Student: The target is an HPr domain-containing protein from Bacillaceae: MEKMVVFQIPSVGLSLQRIIEFVQLNTLFQSEIYLIKNKQRFNAKSITSIVSVVFTSKKEEEFIISVKGQNAEKDINKIIDFFGNNKLRIQ

The starting antibody Fv, numbered sequentially along each chain, is: VH: EVKLVESGGGLVQPGGSLRLSCATSGFTFELYSMAWVRQPPGKALEWLAFIRNEYQGETTDYSASVKGRFTISRDNSQSILYLQMNTLRAEDSATYYCARSYYYDPLFGYWGQGTLVTVSA VL: QVLMTQTPLSLPVSLGDQASISCRSSQSVVSDDGYNYLEWYLQKPGQSPKLLIYKASNRYSGVPDRFSGSGSGTDFTLKISRVEAEDLGVYYCFQTLHNPRTFGGGTKLEIK

A model of the two together, with the target as the first chain:
Amino acid sequence: MEKMVVFQIPSVGLSLQRIIEFVQLNTLFQSEIYLIKNKQRFNAKSITSIVSVVFTSKKEEEFIISVKGQNAEKDINKIIDFFGNNKLRIQ
Amino acid sequence: EVKLVESGGGLVQPGGSLRLSCATSGFTFELYSMAWVRQPPGKALEWLAFIRNEYQGETTDYSASVKGRFTISRDNSQSILYLQMNTLRAEDSATYYCARSYYYDPLFGYWGQGTLVTVSA
Amino acid sequence: QVLMTQTPLSLPVSLGDQASISCRSSQSVVSDDGYNYLEWYLQKPGQSPKLLIYKASNRYSGVPDRFSGSGSGTDFTLKISRVEAEDLGVYYCFQTLHNPRTFGGGTKLEIK
């Protein structure tokens, strides 16, 4: 089972600490978690991969977060909760 | 700014065909799932059809009322959503809205202004 | 097909009143993940619908906190703590768990 959500980089940007927290959250899941940019999948359990993608991307750029696994529906809802509008932070 | 603009509505006879378009801008269209919803004059909203994003294979779902007669499709290069309506009936008379899904299930945060379809003999 | 029944069909209020709108589904809209796949929309006169509440109780971005959703399973409620003129229109519940996805019949919030 694969579930997807669109993520938009905030207009104020996304801090390194916030990226680390996102990756750490993802490592708690059995599901495979990917960030998709330009049809390329980046392992969202890898800090190096996600930092590289986010910091070479423009503010307000949109990506897919893909969650693949037996618990994909539950895990993607936790990711959506993590990025709730009041949790996006200035870098 | 996110914009959805429907067009292609009009007057058509029963048994006829019509193609609706939803021109979109202000977002990366191929990443989003899209839907058509209709509303007969003075009546409730009715969900009709859904098409998933490019990465989910653009798979589709239909309501029973339109399955086999209507076809939802998308052109990701032009950022346009379509609804091909065949074998139209009087009960298909409605305002037709396109809507953008926020995430994997219908969560229609953005809607067009609608286009009116009237099926009348 | 899941039938969504809204009550009342029409709800006359004075500005500043509390309003309560009910939605009942013919089948449970709770998935195995524990979430209620129930949304609320407002359609103001002459306008397109607007999303208010998703997953039964979460306010969509920009929705005032005077709107609250509650309920589980088959019984859901939308409450407006102090009705303002901009809140007038027709409210729809919408279930997204079962195919075909189905709207309720609507509740018209109008001035007494």

All structures and binding outcomes here are computed predictions, not laboratory measurements.

The first round puts phenylalanine in place of light-chain Ser31 and threonine in place of light-chain Ser61. What happens?

Tutor: The variant is inferior by the score, so the starting design stays. Light-chain Ser31 grazes target Glu73, while light-chain Ser61 has no stable partner. The variant cannot be placed reliably, so contacts don't explain the decline.

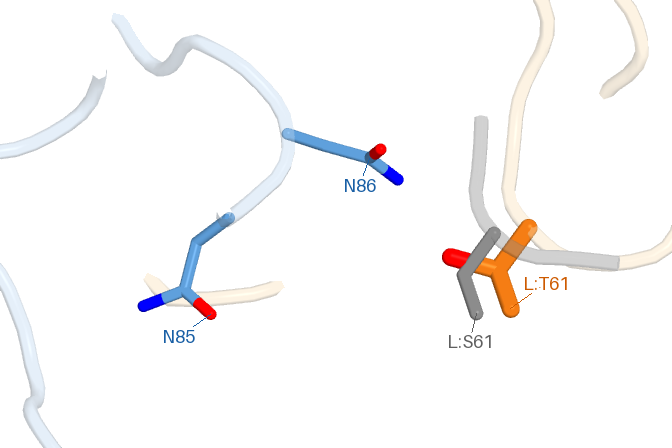
Threonine in place of light-chain Ser61 near target Asn85 and Asn86, with the old side chain gray, the new one orange and target residues blue. Only one of the repeated predictions is pictured each time, with dashes for its possible hydrogen bonds; the discussion ignores those that don't recur across predictions.

Student: What about glycine in place of heavy-chain Gln56, phenylalanine in place of heavy-chain Tyr103 and leucine in place of light-chain Ser31?

Tutor: That design is predicted to bind far more weakly. Originally, heavy-chain Gln56 rests on target Met4 and heavy-chain Tyr103 on target Val5. Glycine removes a side chain and may loosen its loop, but the new arrangement is uncertain.

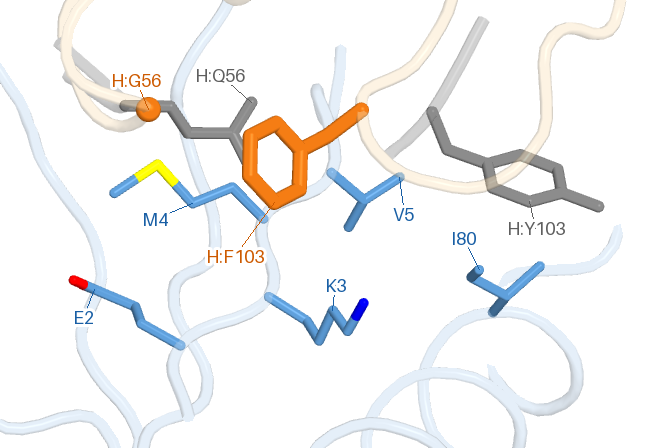
Heavy-chain mutations to Gly56 and Phe103, overlaid on the earlier pose near target Met4 and Val5.

Student: And tyrosine in place of heavy-chain Phe27, with arginine in place of both heavy-chain Tyr32 and light-chain Asp33?

Tutor: Far inferior by the score, with no dependable pose. Heavy-chain Phe27 only skims the target, but heavy-chain Tyr32 lies against target Val6 and hydrogen-bonds to target Glu62, and light-chain Asp33 bonds to target Asn77. Arginine may fit poorly despite the acidic residues nearby.

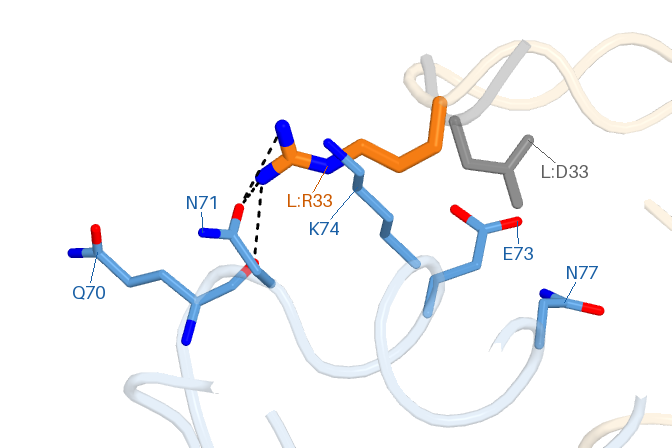
Arginine in place of light-chain Asp33, near target Glu73, Lys74 and Asn77.

Student: Suppose the heavy chain takes arginine in place of Thr28, isoleucine in place of Tyr32 and phenylalanine in place of Tyr55?

Tutor: It is predicted to bind much more weakly. The first two mutations remove side chains that hydrogen-bond to target Glu62, and the third strips a hydroxyl from a ring lying on target Met4, Ile36, Lys39 and Ile64. Losing those bonds may matter, though no trustworthy pose confirms it.

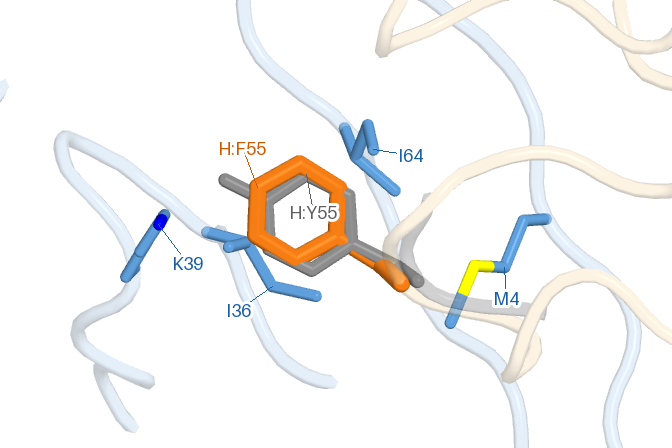
Phenylalanine in place of heavy-chain Tyr55, near target Met4, Ile36, Lys39 and Ile64.

Student: How about threonine in place of heavy-chain Tyr55 and leucine in place of light-chain Asp33?

Tutor: About level by the score, so the starting design remains. Of the tyrosine's partners, threonine keeps only target Met4. Leucine gives up the bond to target Asn77, but lies along target Glu73 and Lys74 without aspartate's repelling charge. Gains and losses may cancel.

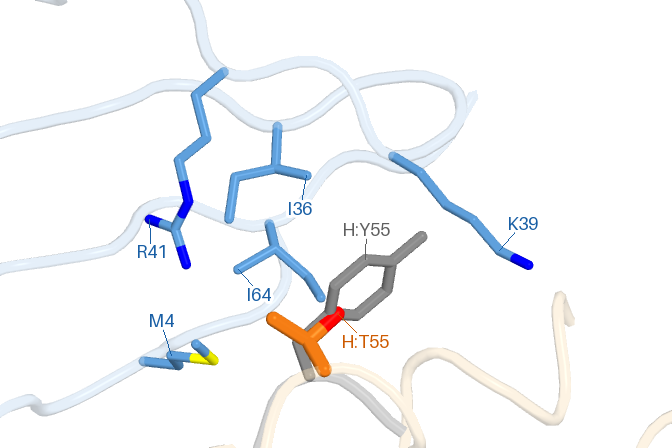
Threonine in place of heavy-chain Tyr55, near target Met4, Ile36 and Ile64.

Student: Next come leucine in place of heavy-chain Gln56, phenylalanine in place of heavy-chain Tyr102 and glutamate in place of light-chain Asp33.

Tutor: This is predicted to bind more tightly and becomes the best design so far. Leucine keeps the contact with target Met4, a natural nonpolar partner. Where tyrosine brushed target Val5 and Val6, phenylalanine settles on target Ile90 and Gln91, and heavy-chain Arg100 gains a hydrogen bond to the latter's backbone. Glutamate still touches target Glu73 but lacks the bond to target Asn77. No single mutation can take the credit.

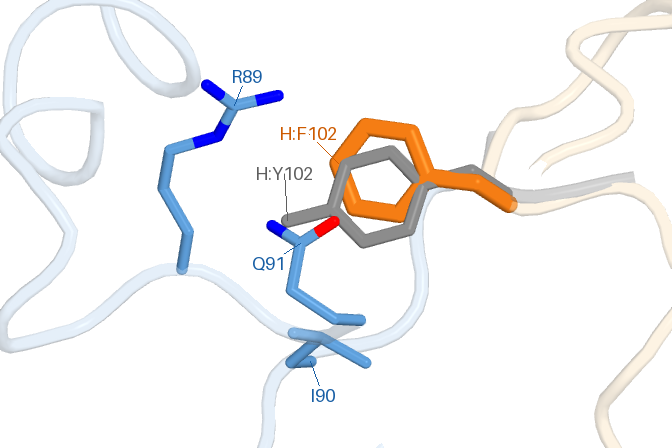
Phenylalanine in place of heavy-chain Tyr102, near target Arg89, Ile90 and Gln91.

Student: On that design, what about aspartate in place of heavy-chain Leu31, isoleucine in place of heavy-chain Asn53 and lysine in place of light-chain Ser31?

Tutor: By the score it is far inferior, and its position is unresolved. Heavy-chain Leu31 covers target Val6, Glu62, Phe63 and Ile64, a greasy patch with one acid, where aspartate is probably unwelcome. Lysine also replaces a serine that now hydrogen-bonds to target Glu73.

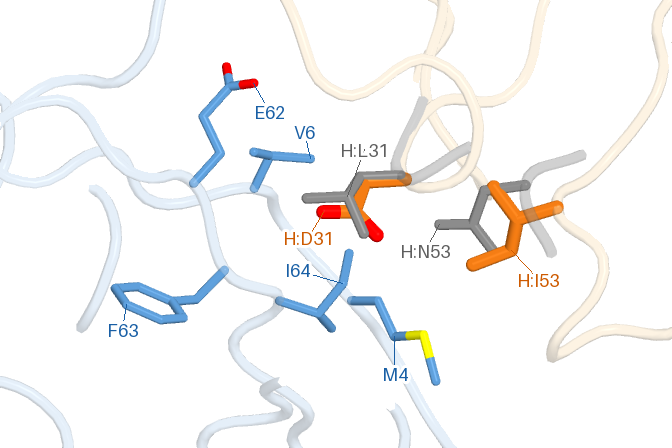
Heavy-chain mutations to Asp31 and Ile53, overlaid on the earlier pose near target Met4, Glu62 and Ile64.

Student: And arginine in place of heavy-chain Asn53, with tyrosine in place of heavy-chain Leu56?

Tutor: The pair is inferior by the score. Arginine, like asparagine, makes only glancing contacts, and the new tyrosine stays on target Met4. However, heavy-chain Tyr55 loses its hold on target Lys39 and Ile64, suggesting that bulkier neighbors displace it.

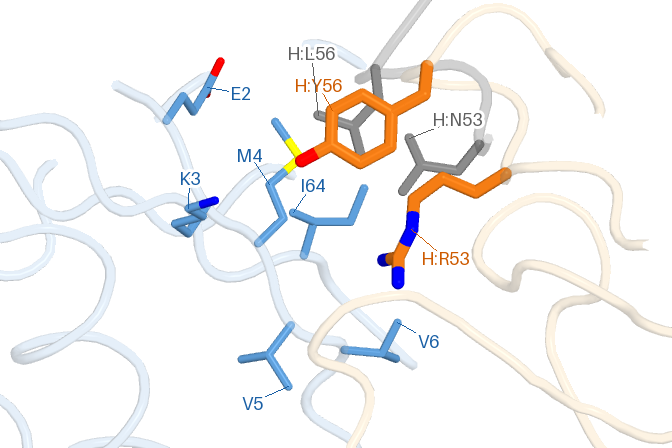
Heavy-chain mutations to Arg53 and Tyr56, near target Met4, Val6 and Ile64.

Student: What if arginine in place of heavy-chain Asn53 comes with leucine in place of light-chain Tyr35 and threonine in place of light-chain Ser61?

Tutor: That variant is predicted to bind more weakly. Arginine again hardly engages, and leucine keeps target Glu73 but loses target Asn77. Threonine trades contact with target Gln91 for a hydrogen bond to target Asn86. Heavy-chain bonds to the backbone of target Lys39 and Gln91 disappear, which may outweigh that gain.

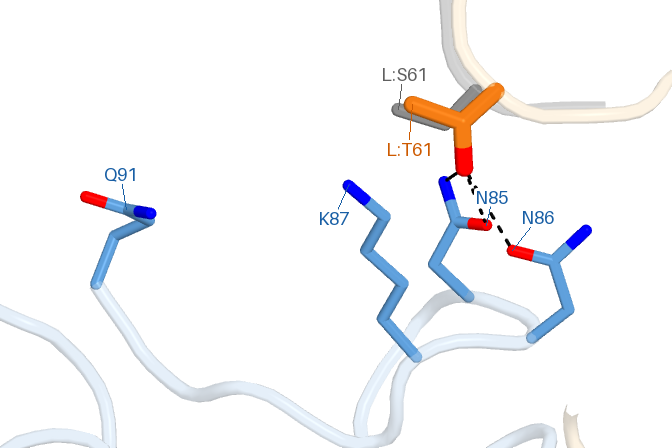
Threonine in place of light-chain Ser61, near target Asn86 and Gln91.

Student: How does phenylalanine in place of heavy-chain Leu31 fare with tyrosine in place of light-chain Glu33?

Tutor: It is superior by the score, and both mutations carry forward. Phenylalanine covers the same patch as leucine, perhaps more fully. Glutamate only leaned on target Glu73, whereas tyrosine also reaches target Lys74 and hydrogen-bonds to target Asn71 and the backbone of target Gln70. A neutral ring with a polar tip plausibly suits this spot, though either mutation could drive the gain.

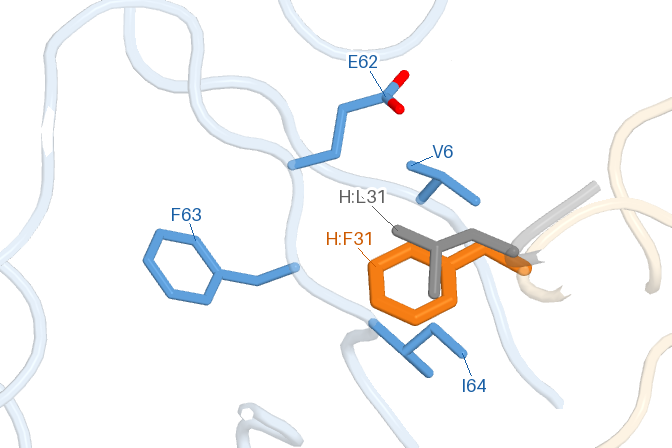
Phenylalanine in place of heavy-chain Leu31, near target Val6, Glu62, Phe63 and Ile64.

Student: Now the heavy chain gets aspartate in place of Phe31 and phenylalanine in place of Tyr110.

Tutor: It is predicted to bind far more weakly, and no reliable pose emerges. Heavy-chain Tyr110 scarcely reaches target Ile90, so suspicion falls on aspartate, which would again put a charge among nonpolar residues beside target Glu62.

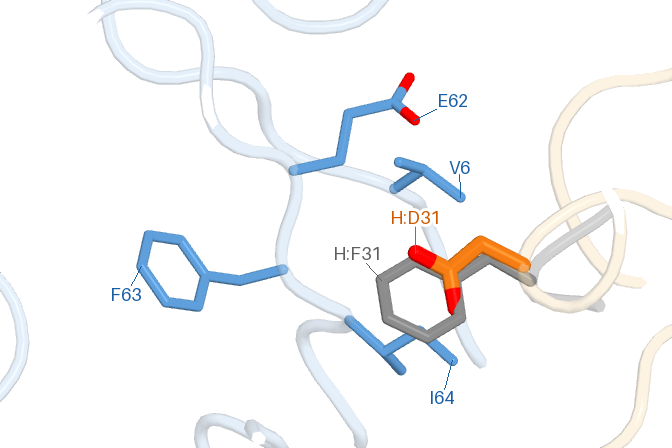
Aspartate in place of heavy-chain Phe31, overlaid on the earlier pose near target Val6, Glu62 and Ile64.

Student: What about leucine in place of heavy-chain Phe102 and methionine in place of light-chain Tyr35?

Tutor: Inferior by the score. In the best design so far, heavy-chain Phe102 sits against target Val5 and Arg89; leucine merely grazes target Val6, perhaps lacking the reach. Methionine preserves contact with target Asn77, but light-chain Tyr33 loses its bond to target Asn71.

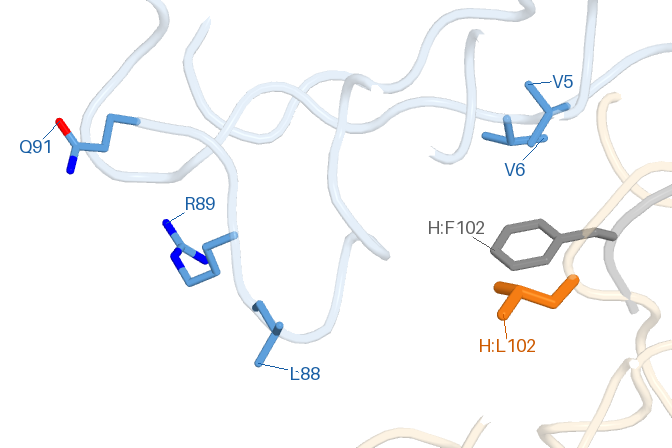
Leucine in place of heavy-chain Phe102, near target Val5, Val6 and Arg89.

Student: And tyrosine in place of heavy-chain Glu54, with phenylalanine in place of light-chain Tyr54?

Tutor: Predicted binding is about unchanged, and neither is kept. The heavy-chain salt bridge to target Lys39 becomes a packing contact, while the light-chain ring exchanges a hydrogen bond to target Arg89 for contact with target Asn85. Packing may offset the lost polar interactions.

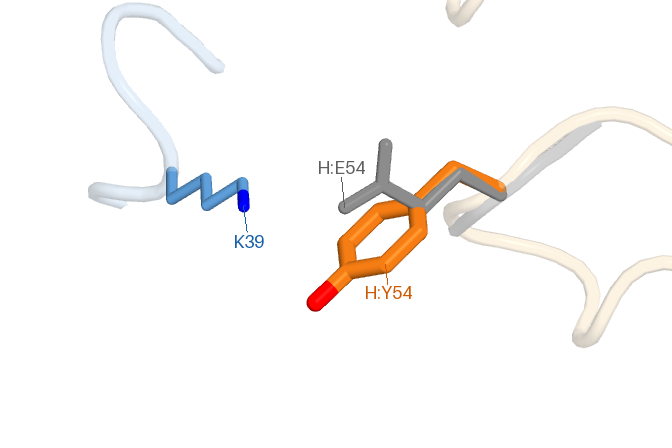
Tyrosine in place of heavy-chain Glu54, near target Lys39.

Student: What does tyrosine in place of both heavy-chain Phe31 and heavy-chain Asn53 do?

Tutor: The result is far inferior by the score. One mutation adds a hydroxyl at the largely nonpolar patch around target Phe63; the other puts a ring where asparagine skims target Met4 and Ile64. Crowding is plausible, but the pose is too uncertain to tell.

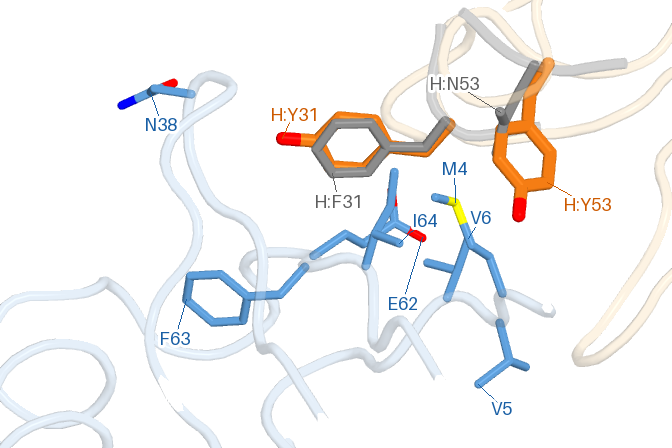
Heavy-chain mutations to Tyr31 and Tyr53, near target Met4, Phe63 and Ile64.

Student: How about serine in place of heavy-chain Tyr103 and lysine in place of light-chain Asn58?

Tutor: This one is predicted to bind more tightly and becomes the best design so far. Asparagine had no lasting partner, whereas lysine forms a salt bridge with target Asp81. Serine largely gives up tyrosine's contact with target Met4, yet neighboring heavy-chain Phe102 gains a backbone-to-backbone hydrogen bond with target Val6, so a smaller residue may let the loop approach that strand. Light-chain Tyr54 and Arg59 also gain bonds to target Asn85. The two mutations' contributions can't be separated.

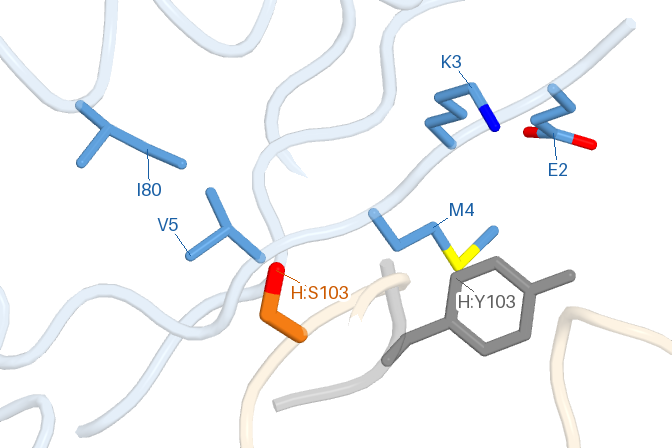
Serine in place of heavy-chain Tyr103, near target Met4, Val5 and Ile80.

Student: And tyrosine in place of heavy-chain Pro106, with glutamate in place of light-chain Tyr33?

Tutor: By the score, that is inferior. Glutamate stays against target Glu73 and Lys74 but loses target Asn71. Proline had no regular contact, and its replacement only brushes target Asn77 and Ile80. Heavy-chain Tyr104 loses hydrogen bonds to target Met4 and Asn77, hinting that proline shapes this loop.

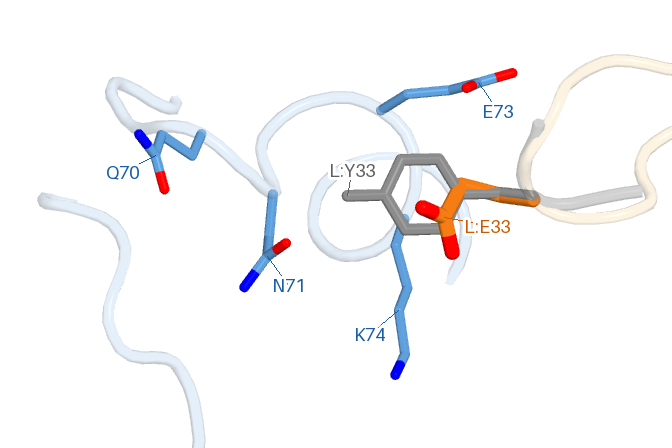
Glutamate in place of light-chain Tyr33, near target Asn71, Glu73 and Lys74.

Student: What if glutamate in place of light-chain Tyr33 comes with alanine in place of heavy-chain Leu107 and tyrosine in place of light-chain Leu97?

Tutor: It is predicted to bind more weakly and is set aside. Glutamate again forfeits the bond to target Asn71. The other two positions make no consistent contact before or after, so the loss of heavy-chain packing on target Glu2, Val5 and Lys39 is probably indirect.

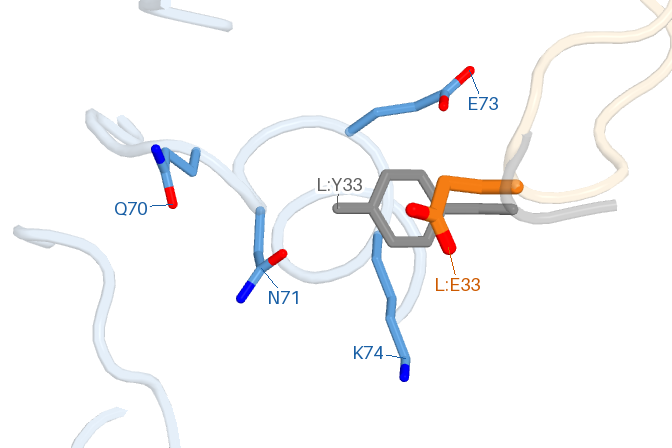
Glutamate in place of light-chain Tyr33, with target Gln70, Asn71, Glu73 and Lys74.

Student: Which design is best overall?

Tutor: The one from round fifteen, far superior to the start by the score, with moderate confidence in its predicted interface. It carries heavy-chain Phe31, Leu56, Phe102 and Ser103, and light-chain Tyr33 and Lys58.

Its sequence is: VH: EVKLVESGGGLVQPGGSLRLSCATSGFTFEFYSMAWVRQPPGKALEWLAFIRNEYLGETTDYSASVKGRFTISRDNSQSILYLQMNTLRAEDSATYYCARSFSYDPLFGYWGQGTLVTVSA VL: QVLMTQTPLSLPVSLGDQASISCRSSQSVVSDYGYNYLEWYLQKPGQSPKLLIYKASKRYSGVPDRFSGSGSGTDFTLKISRVEAEDLGVYYCFQTLHNPRTFGGGTKLEIK

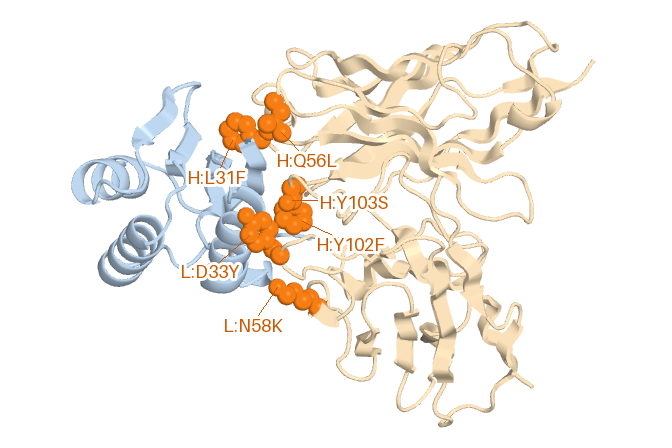
The final complex, with the target pale blue, the binder pale orange and side chains that differ from the start as orange spheres.

Student: So what does this target want from a binder?

Tutor: Mutations always come in groups here, so individual preferences are inferences. Along the target's strands, the predictions favor nonpolar cover: heavy-chain Phe31 on target Phe63 and Ile64, heavy-chain Tyr55 and Leu56 on target Met4, and heavy-chain Phe102 on target Val5. Heavy-chain Thr28 and Tyr32 supply hydrogen bonds to target Glu62, while heavy-chain Phe102 and Tyr104, flanking a small serine, pair with the target's backbone.

Along the helices, they favor rings and polar partners: light-chain Tyr33 by target Asn71 and Lys74, light-chain Ser31 and Tyr37 bonding to target Glu73, light-chain Tyr35 on target Asn77, and a positive light-chain Lys58 opposite target Asp81.

They disfavor designs with aspartate at heavy-chain position 31, bulkier residues at heavy-chain position 53 or light-chain position 31, or a return to glutamate at light-chain position 33. Designs that replace heavy-chain Tyr32 or light-chain Tyr35 are also predicted to bind more weakly.